# A minibinder against a bacterial BD-FAE-like domain

The starting design is an 80-residue minibinder that rests one strand and one helix against a bacterial BD-FAE-like domain-containing protein.

Target sequence: MSYDIKVEDVEYIRHAGAPLLARLYRPQGTGPFPIMVELHGGAWCRSDRLADKVIHEPLARSGVIVAAPDWRQPPVAPYPASFQDIHYAIRWLKARANDLGSRPDMVGSMGN

Starting binder sequence: DNELYTVYIKEESKDGVRDFTITATGEVGMLFLRKLLQVLVDNNPDPDAIYDIIIHVENRPPIPFKLSKPILEEILKRLQ

A model of the two together, with the target as the first chain:
Amino acid sequence: MSYDIKVEDVEYIRHAGAPLLARLYRPQGTGPFPIMVELHGGAWCRSDRLADKVIHEPLARSGVIVAAPDWRQPPVAPYPASFQDIHYAIRWLKARANDLGSRPDMVGSMGN
Amino acid sequence: DNELYTVYIKEESKDGVRDFTITATGEVGMLFLRKLLQVLVDNNPDPDAIYDIIIHVENRPPIPFKLSKPILEEILKRLQ
């Protein structure tokens, strides 16, 4: 089954007035769809349109909500800021899973 | 149903190596694995690509698989 997708950027946290975004690749259709959190470097959610075409969009067309959060990295903030942001992004997505067409127990992650 | 699945994937091809780690609870991890593998084989033109996969379910021994691209494609077709 192949789904149409919508791509949107959403704010998941704000630090000292600076938002951090997550790019969502959302299959359009009857769910529930699992959420895969893509943990692939901090600025990745907007920086590489070829990666969007090769990984994120095909996964979303197959019926997976792909979430690619941005997070703080040095020199902006030292470890453990990146871990804290990633952990918060996952919890944020679980809290909104039903509204996104998923379920809280259908959230997982993928990294390098 | 609450068991943590950790799946390691390595794709080796003439263009190099790509590594992925999937973490999910329950059968969602296996669903992610199937969908990711389908994307990888569809987007890698190297017919000689090799896929090393390790499936680790919490509190169970890890299970390794080493599959050629044609064999992996056949497995994915049968799981459709």

The binder's second strand pairs with a target strand through backbone hydrogen bonds, from T21 to target G111 and from T23 to target S109. Alongside, binder F20, I22 and L36 gather around target M110.

On the binder's first helix, V28 meets target M106, L31 meets target P34, and F32 lies against target P34, I35, M36, V64 and G108. Binder K35 touches target S62 and V64 and hydrogen-bonds to the S62 backbone, while V39 rests on P58 and L59 of a target helix.

All structures and binding outcomes here come from computation, not measurement. Each candidate carries mutations to the parent, the best design up to that point.

## A24→L/K35→E

Under A24→L/K35→E, interaction with the target is predicted to be strongly disfavoured. In the parent, binder A24 grazes target G108 and K35 bonds to the backbone of target S62. The candidate has no reliable pose. Leucine may crowd the paired strands, or glutamate may sit poorly near a backbone carbonyl, but the two effects cannot be separated.

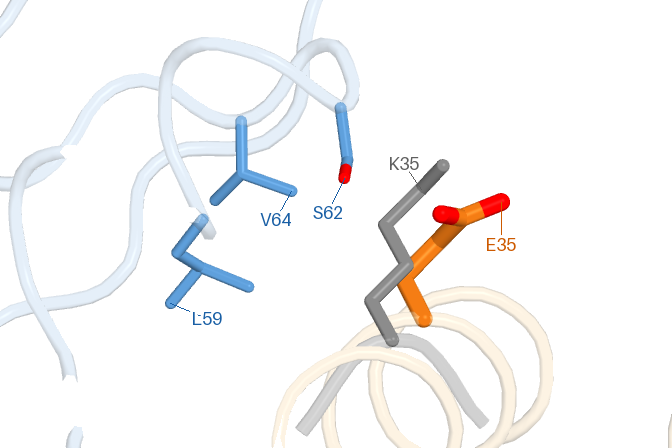
K35→E near target L59, S62 and V64, with the old side chain gray, the new one orange and target residues blue. Dashes in these pictures mark polar contacts in a single prediction; the description keeps to bonds found in a majority of the models.

## F20→L/I22→T

Carrying F20→L/I22→T, the binder is expected to attach less firmly. Position 20 moves from target M110 to I55, T22 keeps the M110 contact, and binder F32 loses target V64. A thinner, more polar covering of the methionine may be the cost, though neither mutation can be singled out.

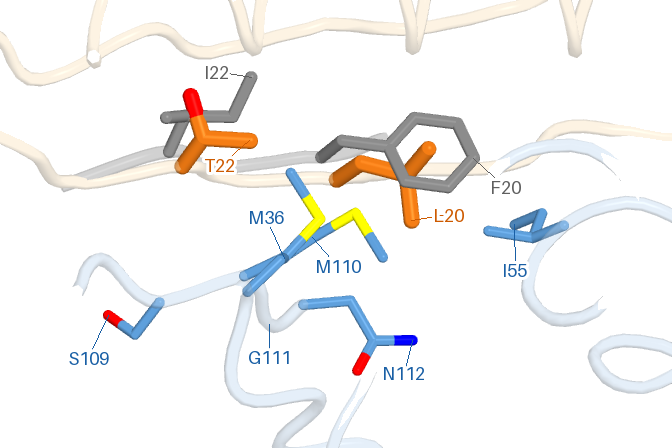
F20→L/I22→T with target M36, I55 and S109 through N112.

## D19→S/K35→A

The computed binding call for D19→S/K35→A is a gain. Binder position 19, on the strand, only brushes target G111 and N112 before and after. A35 gives up the lysine's hydrogen bond and lies lightly against target L59, S62 and V64, while binder N43 gains a hydrogen bond to the backbone of target V54.

The lysine's bond is evidently dispensable, and a shorter side chain may let the helix settle differently. Either mutation could be responsible, and both pass into the new parent.

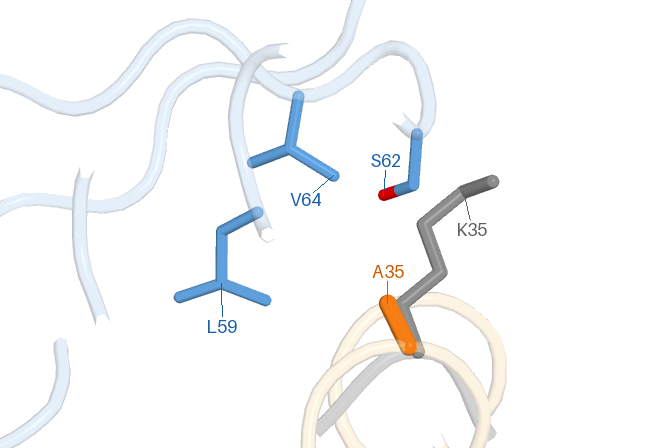
K35→A beside target L59, S62 and V64.

## I22→L

I22→L appears, in the model, to impair binding. Both isomers lie against target M110 from the binder's strand, so the contacts do not explain the difference. The parent keeps isoleucine.

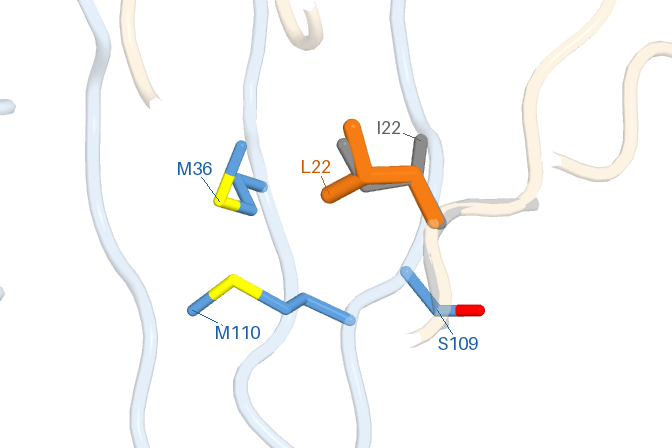
I22→L with target M36, S109 and M110.

## V39→W

Next to the parent, the V39→W candidate is predicted to bind far worse. The parent's valine fits against I55, P58 and L59 of the target helix. Tryptophan keeps the first two and reaches target K53 but loses L59, and binder N43 loses both its packing and its hydrogen bond with target V54. The large ring probably pushes the helices out of their close fit.

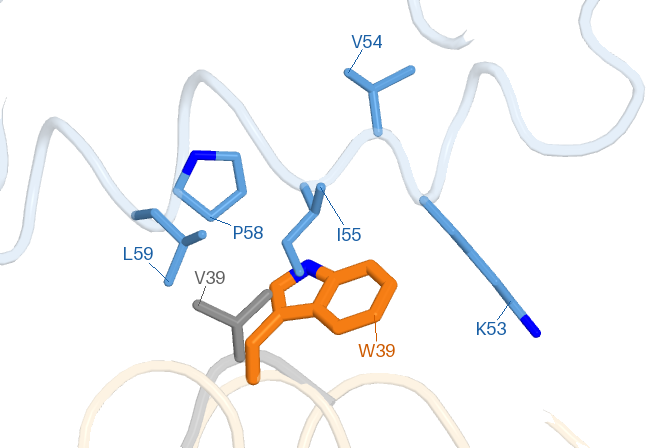
V39→W beside target K53, V54, I55, P58 and L59.

## F20→L

F20→L on its own seems to diminish predicted affinity sharply. Phenylalanine reaches from the binder's strand to target M110, whereas leucine merely skims target G111 and N112. Aromatic rings pack well against methionine, and another hydrophobic side chain apparently need not reproduce that fit.

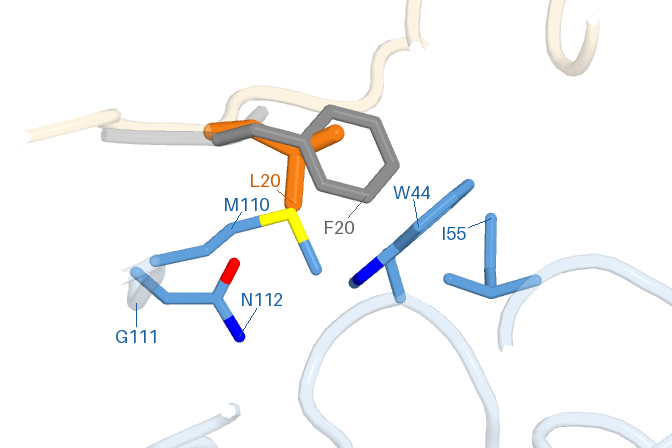
F20→L with target W44, I55, M110, G111 and N112.

## F20→G

With F20→G, the modelled interaction is disfavoured. Removing the side chain forfeits its contact with target M110. Binder I9, R18 and L36 now meet target W44, but N43 loses its hydrogen bond to target V54. The new contacts seem not to make up for the ring, although glycine costs less than leucine, so size alone is no guide here.

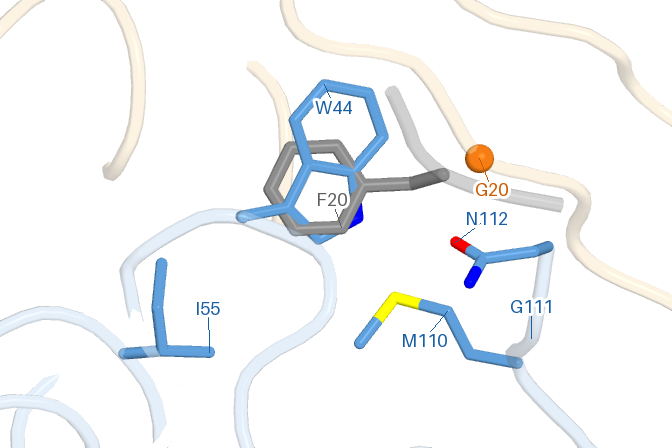
F20→G with target W44, I55, M110, G111 and N112.

## G26→L

The binder carrying G26→L is predicted to hold the target more firmly. Neither residue makes a lasting target contact. Position 26 belongs to the binder's first helix, and leucine suits a helix better than flexible glycine does, so it may steady the scaffold behind the interface. This candidate becomes the parent.

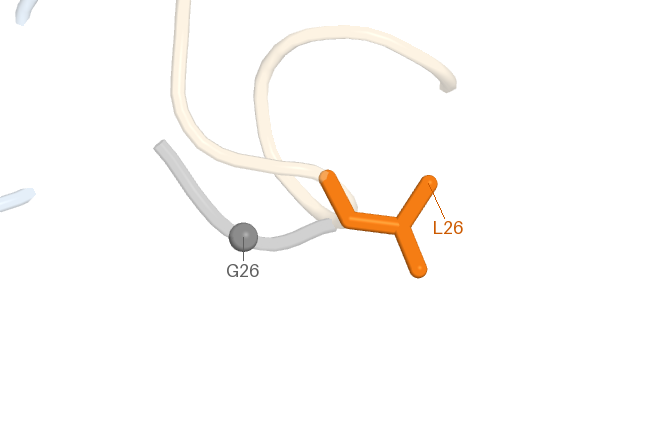
G26→L, with no target residue near enough to draw.

## V28→I

For V28→I, the computed call is essentially no change. Isoleucine keeps the valine's contact with target M106 and adds target P34. This part of the binder's helix seems to have room for an extra methyl group without profiting from it, and valine stays.

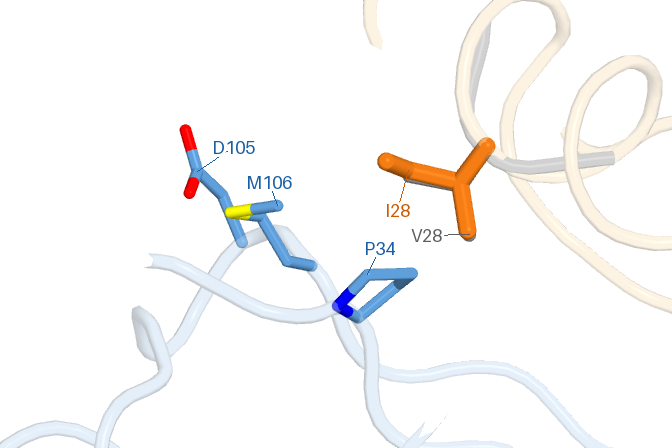
V28→I beside target P34, D105 and M106.

## L36→K

L36→K appears to damage predicted binding severely. The parent's leucine extends from the helix to target M110, while the lysine candidate finds no dependable pose. Placing a charge in this hydrophobic cluster probably costs hydration that nothing nearby repays.

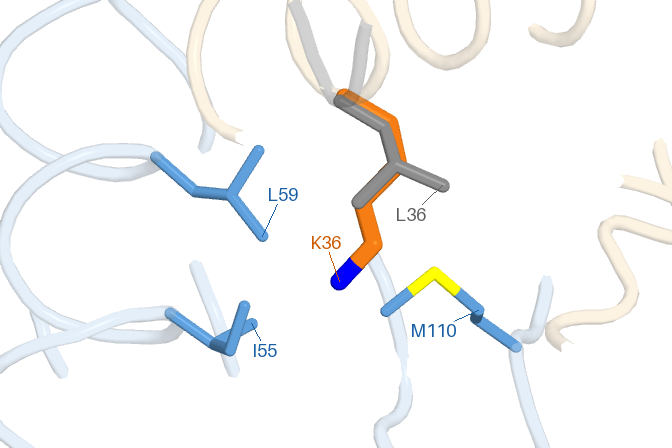
L36→K laid onto the parent's pose, with target I55, L59 and M110.

## I22→M

Compared with the parent, the I22→M candidate is expected to bind much worse. Isoleucine contacts target M110, but with methionine the complex cannot be placed with confidence. Both are hydrophobic, so shape is the likelier issue: a long, flexible chain may support the paired strands less well than a compact, branched one.

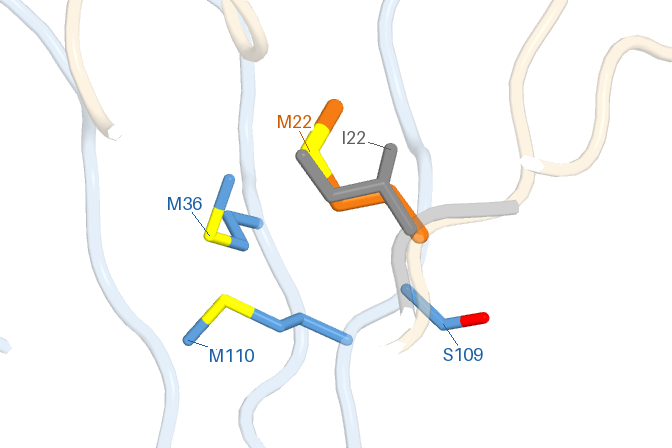
I22→M with target M36, S109 and M110.

## L31→D

L31→D seems to lower modelled affinity greatly. In this parent, L31 only grazes target P34. Aspartate loses even that, while binder F20 picks up target I55. So small a lost contact hardly explains the result; a charged residue with poor helix propensity may instead unsettle the helix that presents neighbouring F32.

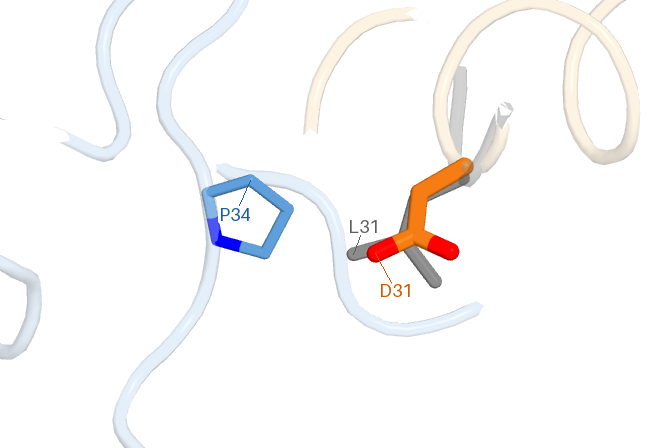
L31→D beside target P34.

## T21→I

Under T21→I, the predicted interaction is about unaffected. Both residues make the same backbone hydrogen bond with target G111. That bond needs no particular side chain, and both are β-branched and suited to a strand, which may explain the tolerance. Threonine is retained.

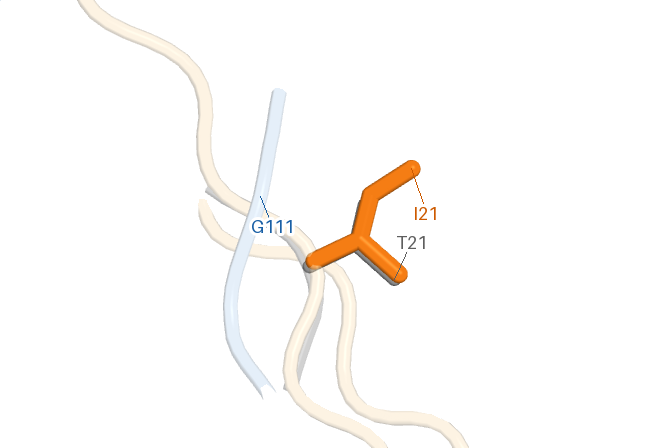
T21→I opposite target G111.

## L31→I

With L31→I, the binder is computed to attach more firmly. Isoleucine touches target P34 as lightly as leucine does, but binder F20 gains a contact with target N112. The benefit may be indirect, with the position staying hydrophobic while its new shape adjusts how the binder sits. The mutation is carried forward.

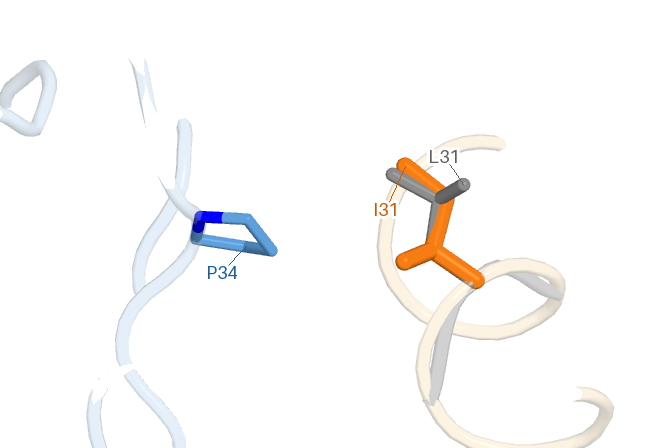
L31→I beside target P34.

## L36→Y

The predicted call for L36→Y is a large loss. Tyrosine keeps the leucine's contact with target M110 and adds target I55 and L59. Touching more residues need not mean fitting better: the bulky ring and its hydroxyl probably suit this hydrophobic space poorly.

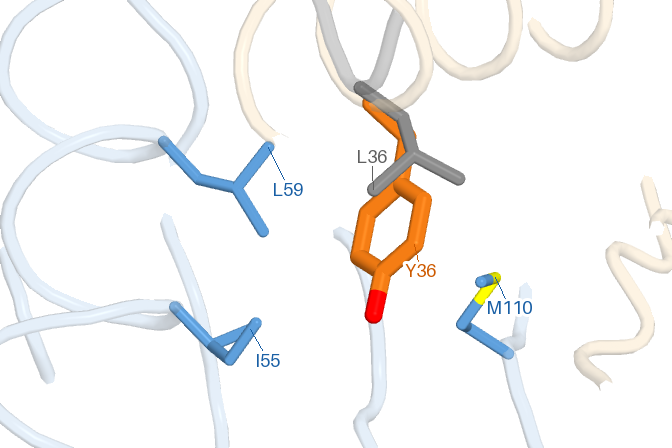
L36→Y with target I55, L59 and M110.

## I22→L on the parent with L26 and I31

Here I22→L appears to have little effect on computed binding. Either residue again contacts target M110. The same mutation was unfavourable before L26 and I31 arrived, so its cost may depend on the surrounding design. Isoleucine remains.

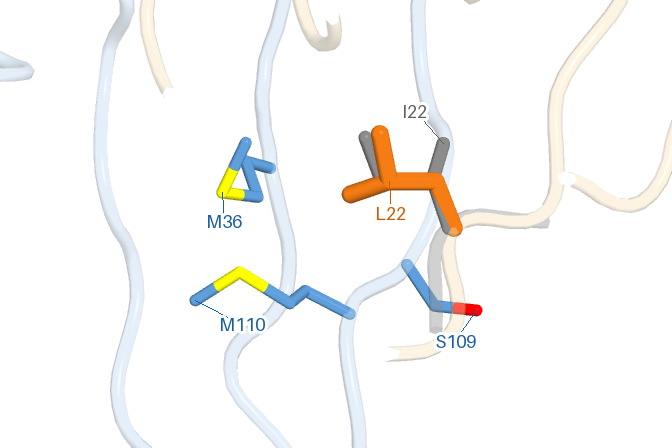
I22→L alongside target M36, S109 and M110.

## I75→V

The I75→V candidate is predicted to bind about as well as the parent. Position 75 lies in the binder's second helix and makes no persistent target contact with either residue. The scaffold apparently tolerates losing a methyl group there, and the parent is unchanged.

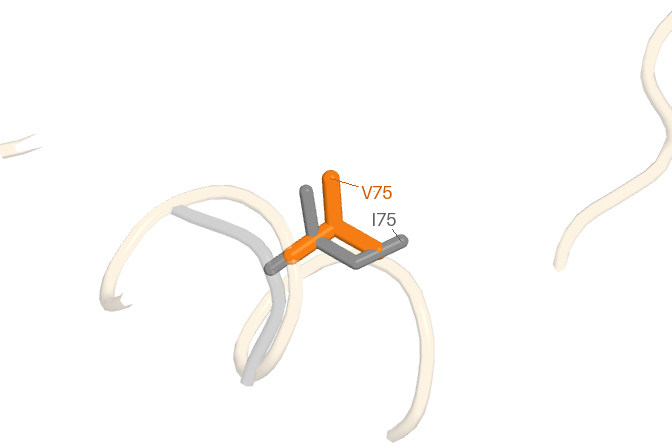
I75→V, with no target residue close enough to show.

## F20→K/E58→K

F20→K/E58→K seems to weaken predicted affinity. K20 still reaches target M110 but loses the phenylalanine's contact with N112, and binder I22 comes away from M110. Binder position 58, in a loop, has no stable target contact in either form. This points toward the lost ring, though the charge reversal at 58 could contribute.

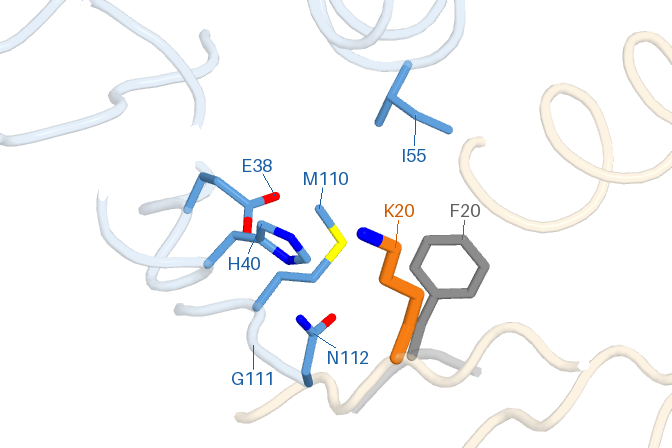
F20→K with target E38, H40, I55, M110, G111 and N112.

## S19→N/F20→K

Under S19→N/F20→K, the computed interaction is disfavoured. N19, like serine, only brushes target G111 and N112. K20 forms hydrogen bonds with target H40 and N112 and a salt bridge with target D52, but both it and binder I22 lose target M110. The polar bonds seem a poor trade for hydrophobic packing, although the asparagine's share is unknown.

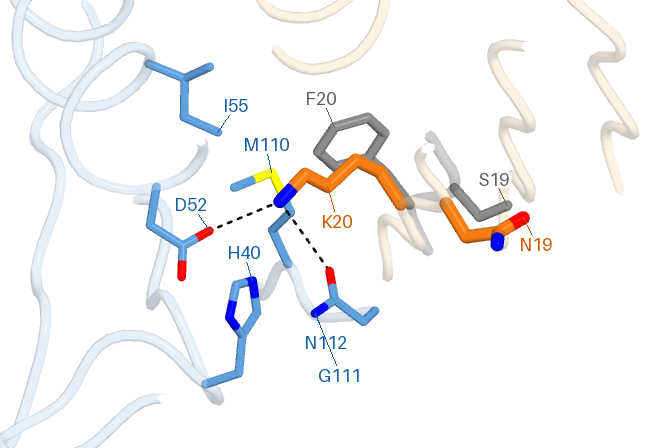
S19→N/F20→K with target H40, D52, I55, M110, G111 and N112.

## What the target asks of a binder

The best design carries D19→S/G26→L/L31→I/K35→A. It is predicted to bind far better than the starting design, with a confidently modelled interface.

Final binder sequence: DNELYTVYIKEESKDGVRSFTITATLEVGMIFLRALLQVLVDNNPDPDAIYDIIIHVENRPPIPFKLSKPILEEILKRLQ

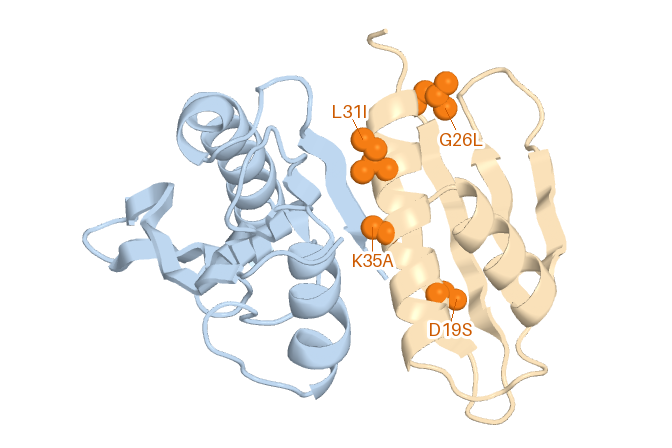
The whole final complex, with the target pale blue, the binder pale orange and side chains that differ from the start as orange spheres.

The predictions favor a strand paired to target S109 and G111 through the backbone of binder positions 23 and 21, with either threonine or isoleucine at 21. Around target M110 they favor an aromatic ring at binder position 20, leucine at 36 and a branched hydrophobic residue at 22, most dependably isoleucine.

Along the binder's helix, the favored design keeps compact V39 against target I55, P58 and L59, and accepts valine or isoleucine at 28 against target M106. F32 spans the target patch around P34, M36 and V64, though no substitution tests it. The gains come from the margins and the scaffold: leucine at 26, isoleucine at 31, and serine at 19 together with alanine at 35.

The predictions argue against charge at binder positions 31 and 36, large rings at 36 and 39, methionine at 22, and replacing F20, even when the exchange brings new contacts.